# A nanobody against a lipoyl-binding domain

The target was a lipoyl-binding domain-containing protein from the PVC group.

Target sequence: MKLKMKMPDLSANEAEIEVVRWLIEPGQAVKRGQPLVEVQTDKAVVEVEALATGVLVEHCVAPGAVVTVGQAIAVLEIAELP

Starting nanobody, numbered sequentially along the chain: QVQLVESGGGLVQAGGSLRLSCAASGSISSRNIMGWYRQAPGKQRELVAAISNGGSTAYADSVKGRFTISRDNAKNTVYLQMNSLKPGDTAVYYCNLFETRGADEYDYWGQGTQVTVSS

All structures and binding effects here are computed predictions, not experimental findings.

## The CDR loops at target L51 and R32

The first trial made the swap A58S in the binder's CDR2, where alanine rested against target L3, M5 and L51. Predicted binding was weaker than for the template (the best design so far, here the starting nanobody). The variant had no reliable placement on the target. A hydroxyl probably suited these nonpolar neighbours poorly.

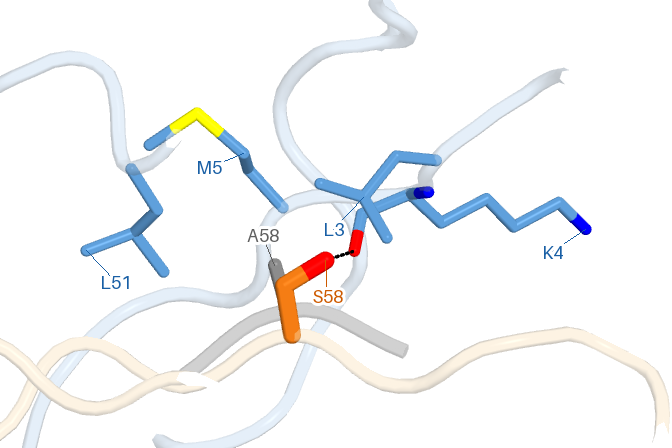
A58S beside target L3, M5 and L51, with the old side chain gray, the new one orange and target residues blue. The close-ups each come from a single predicted structure, whose polar contacts are dashed; the description keeps to bonds found in a majority of the models.

In CDR1, I33V shortened an isoleucine that touched target R32 and L51. Computed binding went down. The arrangement of the complex was uncertain, but losing a carbon may have loosened the fit against L51.

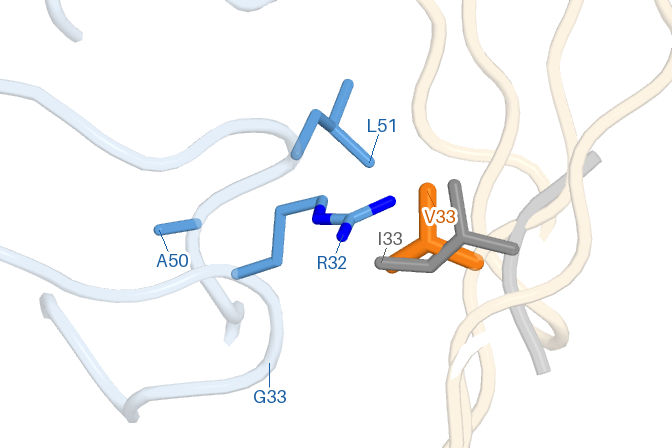
I33V near target R32 and L51.

A58V placed a branched side chain where alanine met target L3, M5 and L51. Predicted affinity fell, and no dependable contacts emerged. Since valine is also nonpolar, the likely problem was lack of room.

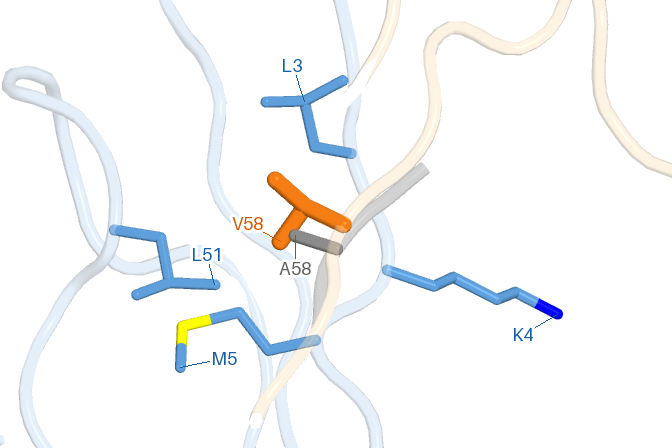
A58V among target L3, M5 and L51.

I33W exchanged the isoleucine beside target R32 and L51 for tryptophan. This was predicted to impair binding severely. The binder could not be placed with confidence; perhaps the double ring was too large for the site.

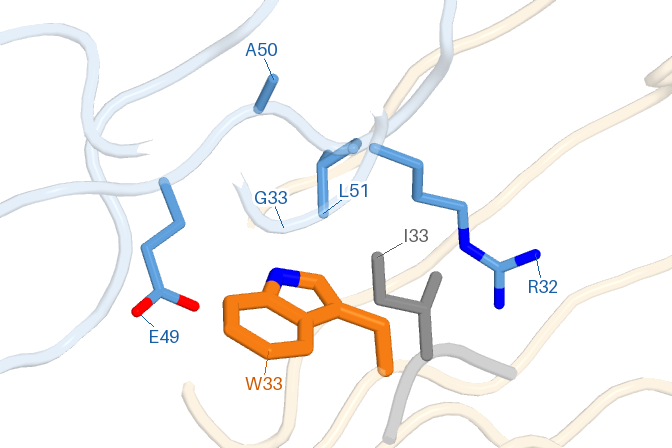
I33W with target R32, E49 and L51.

In CDR3, F98D put an acid in place of the ring lying against target R32. Predicted binding was weaker, with no clear binding geometry. Aspartate can pair with arginine, but it lacks the broad face that R32 seemed to favor here.

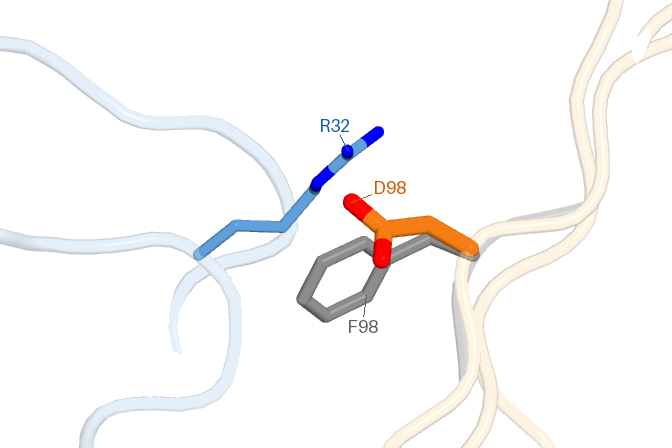
F98D by target R32, with the variant laid onto the earlier design's pose.

Back in CDR2, S56G removed the side chain that contacted target P8. Computed binding was essentially unchanged, and the template kept its serine. Glycine only grazed target P8 and L51, suggesting that serine had contributed little.

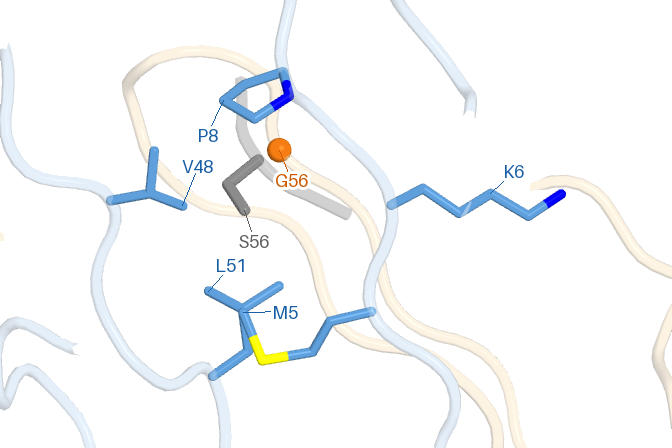
S56G near target P8, V48 and L51.

F98L replaced the ring against target R32 with a nonpolar, nonaromatic side chain. The swap was predicted to diminish binding. Its contacts could not be assigned reliably, but hydrophobicity alone appeared insufficient at this position.

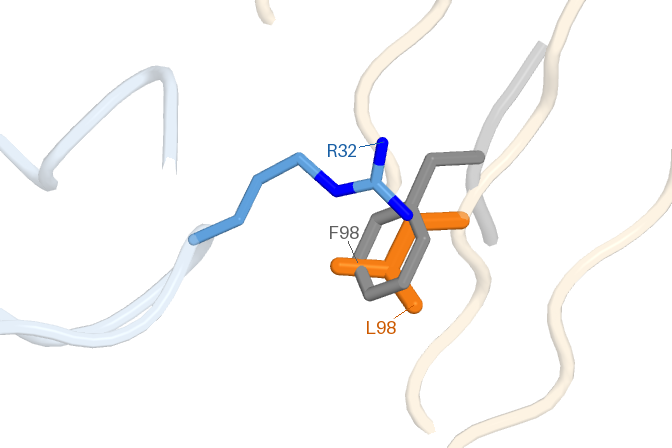
F98L beside target R32.

## CDR1 and the CDR2 strand

R31K exchanged one positive residue for another at a binder CDR1 position with no consistent target contact. Predicted affinity rose, and this variant became the template. The lysine made no lasting contact either, so the contacts did not explain the gain.

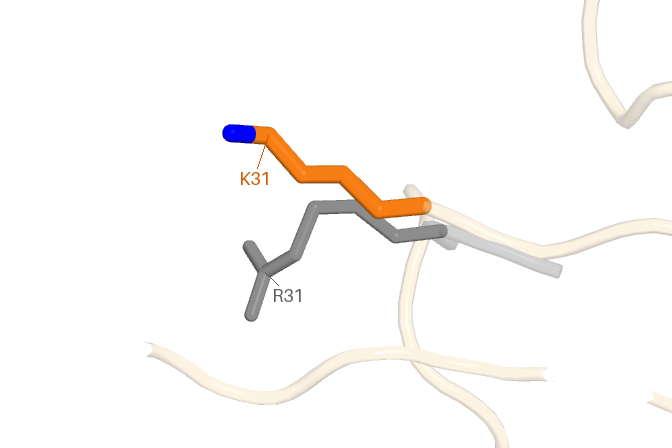
R31K, with no target residue close enough to be drawn.

A58D brought a negative charge to the alanine site facing target L3, M5 and L51. Computed binding went down sharply, and the binder's position became uncertain. Burying a carboxylate among nonpolar groups strips away its water without compensation, which probably added to the cost of extra bulk.

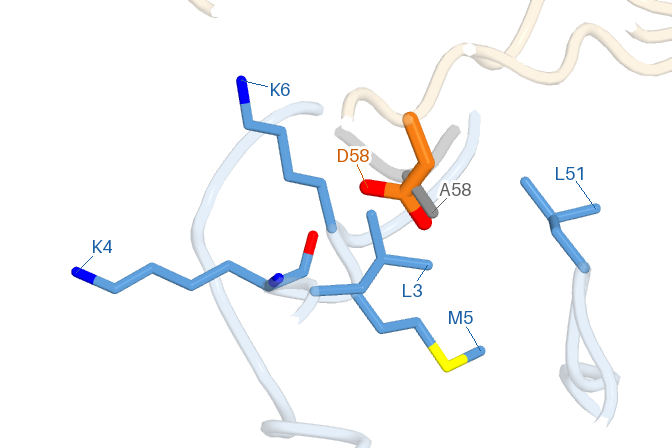
A58D among target L3, M5 and L51.

S56R introduced arginine where serine, in this template, touched target P8 and L51. Predicted binding was much weaker. No trustworthy structure resulted, though a charged group plausibly sat badly on this largely nonpolar patch.

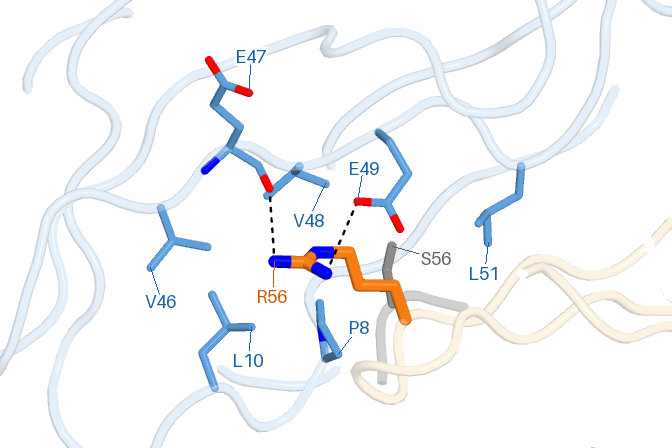
S56R with target P8, V46, V48 and L51.

## Around target R32 and the strand edge

F98L was tried again, now on the template carrying R31K, where phenylalanine still lay against target R32. Predicted affinity fell steeply. Leucine kept contact with R32, but binder D61 lost its backbone hydrogen bond to target K2. The flat ring may have helped seat the whole binder in a way leucine could not.

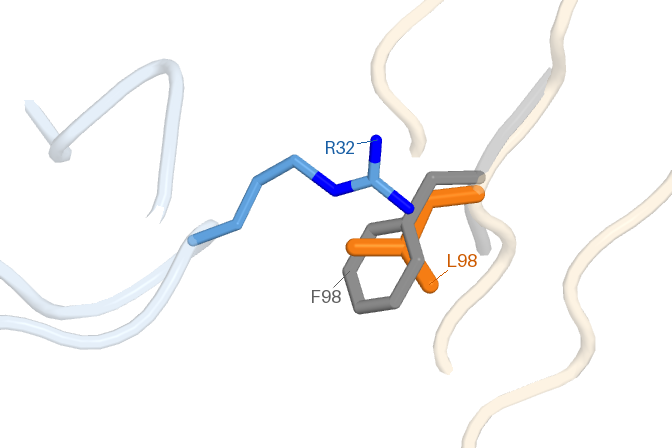
F98L on the R31K template, next to target R32.

Y59K altered a CDR2 tyrosine that leaned on target K6 and shared a backbone hydrogen bond with target K4. The swap was predicted to impair binding. The new lysine merely brushed target L3. Binder S56 gained a hydrogen bond to the backbone of target K6, and binder E46 no longer sat near the like charge of target E80, but binder R45 lost its backbone bond and packing with target L81. Placing a positive charge near the target's lysines may have shifted the binder.

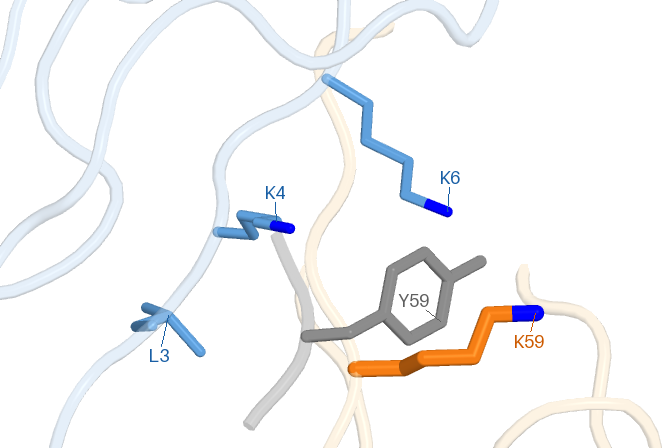
Y59K near target L3, K4 and K6.

In CDR3, D107Y replaced the aspartate that formed a salt bridge with target R32. Computed binding went far down. Tyrosine hardly reached R32, suggesting that the charge pair had been an important anchor.

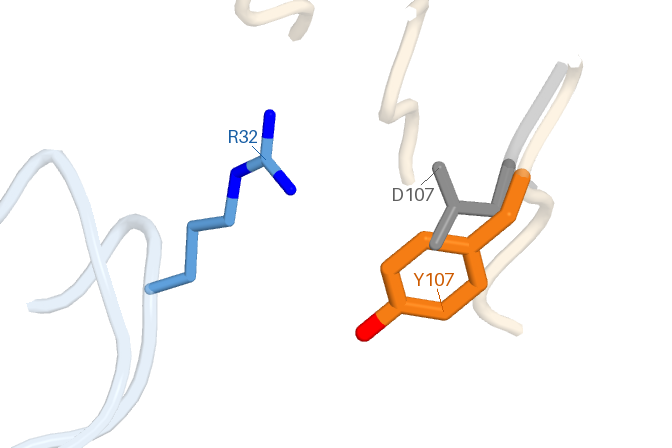
D107Y beside target R32.

I33N put a polar amide where isoleucine met target R32 and L51. Predicted affinity fell, even though asparagine touched both residues and added a hydrogen bond to R32. That bond apparently did not repay the loss of nonpolar surface against L51.

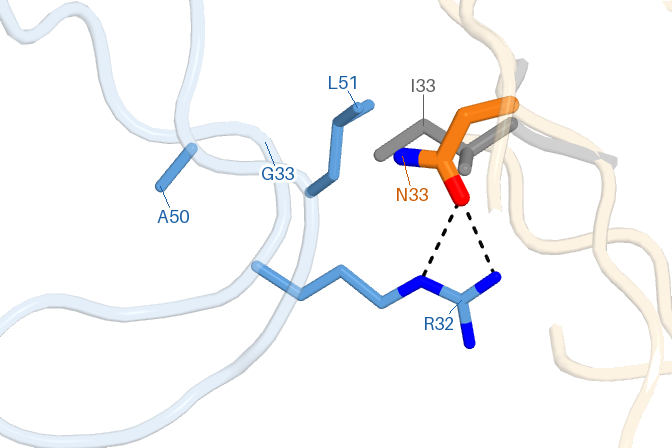
I33N with target R32 and L51.

## The nonpolar surface facing CDR2

S56Y set an aromatic ring in place of the serine touching target P8 and L51. This was predicted to boost binding, and the swap joined R31K in the template. Tyrosine nestled against target M7, P8, V48 and I73. Meanwhile, binder A50 and A58 lost contact with target L51, and binder Y59 lost its backbone bond to target K4. Covering the nonpolar patch probably outweighed those losses: glycine could not reach across it, and arginine offered length only with a charge.

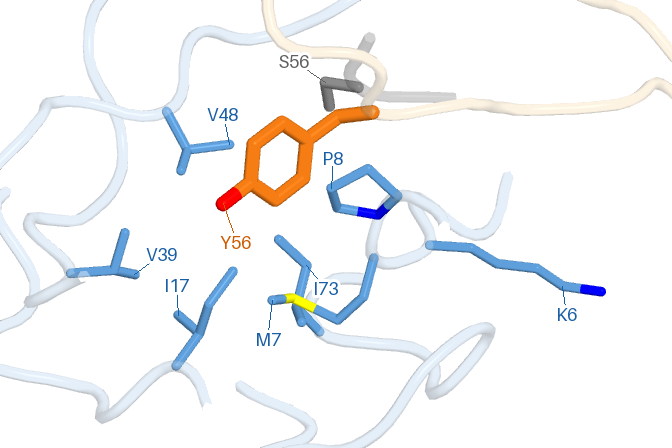
S56Y among target M7, P8, V48 and I73.

A58E substituted glutamate for the alanine, which now touched target L3 and M5. Predicted binding was far weaker, and the complex had no well-defined arrangement. Like serine, valine and aspartate, glutamate seemed a poor match for a tight, nonpolar site.

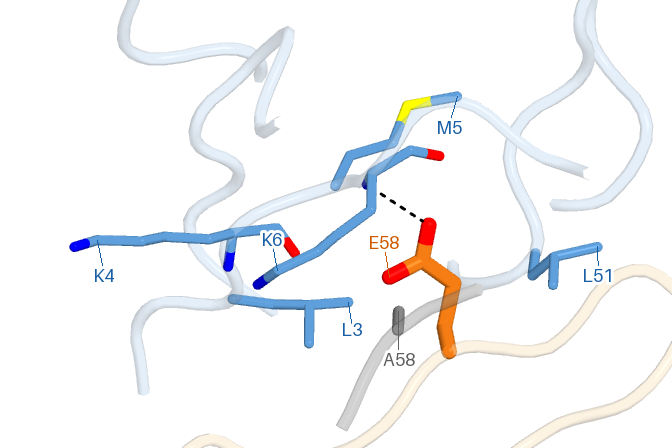
A58E near target L3, M5 and L51.

## CDR3 at the target's R32 loop

F98W enlarged the aromatic side chain resting on target R32. Computed binding went up, and the swap entered the template. Tryptophan covered target G33 as well as R32. Binder A58 regained contact with target L51, while binder Y59 recovered its backbone bond to target K4 and lay against target K6. The broader ring likely supported the loop better and may have helped settle CDR2.

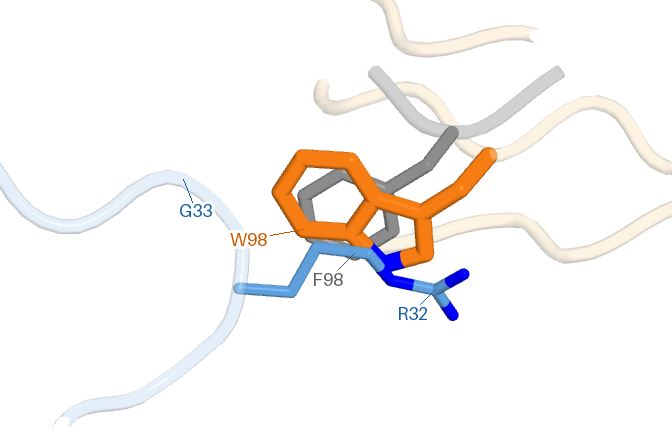
F98W beside target R32 and G33.

## The whole interface

The best design combined R31K, S56Y and F98W. Its predicted binding was much stronger than that of the starting nanobody, and its interface was modelled with confidence.

Final sequence: QVQLVESGGGLVQAGGSLRLSCAASGSISSKNIMGWYRQAPGKQRELVAAISNGGYTAYADSVKGRFTISRDNAKNTVYLQMNSLKPGDTAVYYCNLWETRGADEYDYWGQGTQVTVSS

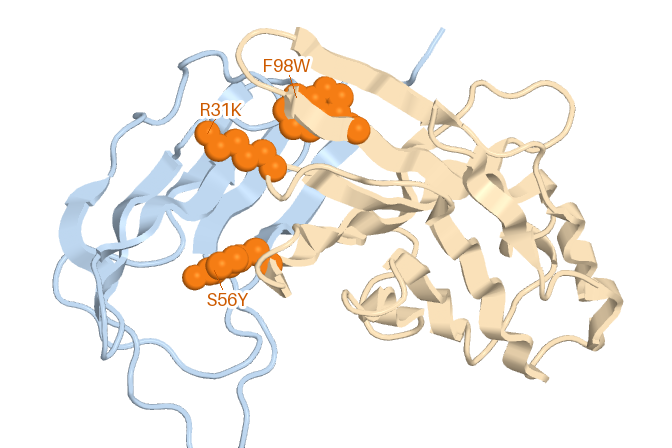
The final complex, with the target pale blue, the binder pale orange and the side chains changed by R31K, S56Y and F98W as orange spheres.

Around target R32, the predictions favored a broad aromatic ring at binder position 98, a salt-bridging aspartate at 107, and a medium-sized nonpolar isoleucine at 33 that also reached target L51. In CDR2, they favored tyrosine at 56 to cover target M7, P8, V48 and I73, a small alanine at 58, and tyrosine at 59. Lysine was preferred to arginine at binder position 31, for reasons the contacts did not reveal.

Binder T57, Y59 and D61 paired backbone to backbone with target K6, K4 and K2, respectively, and binder N96 hydrogen-bonded to target R32. In the framework, binder L47 met target L3 and I78, while binder Y37, R45 and W109 gathered around target L81. These framework positions were never varied, so their preferences remained untested.

The predictions argued against added bulk or polarity at binder position 58, positive charge at 56 or 59, and a smaller, much larger or polar residue at 33. They also disfavored giving up either the ring at 98 or the negative charge at 107.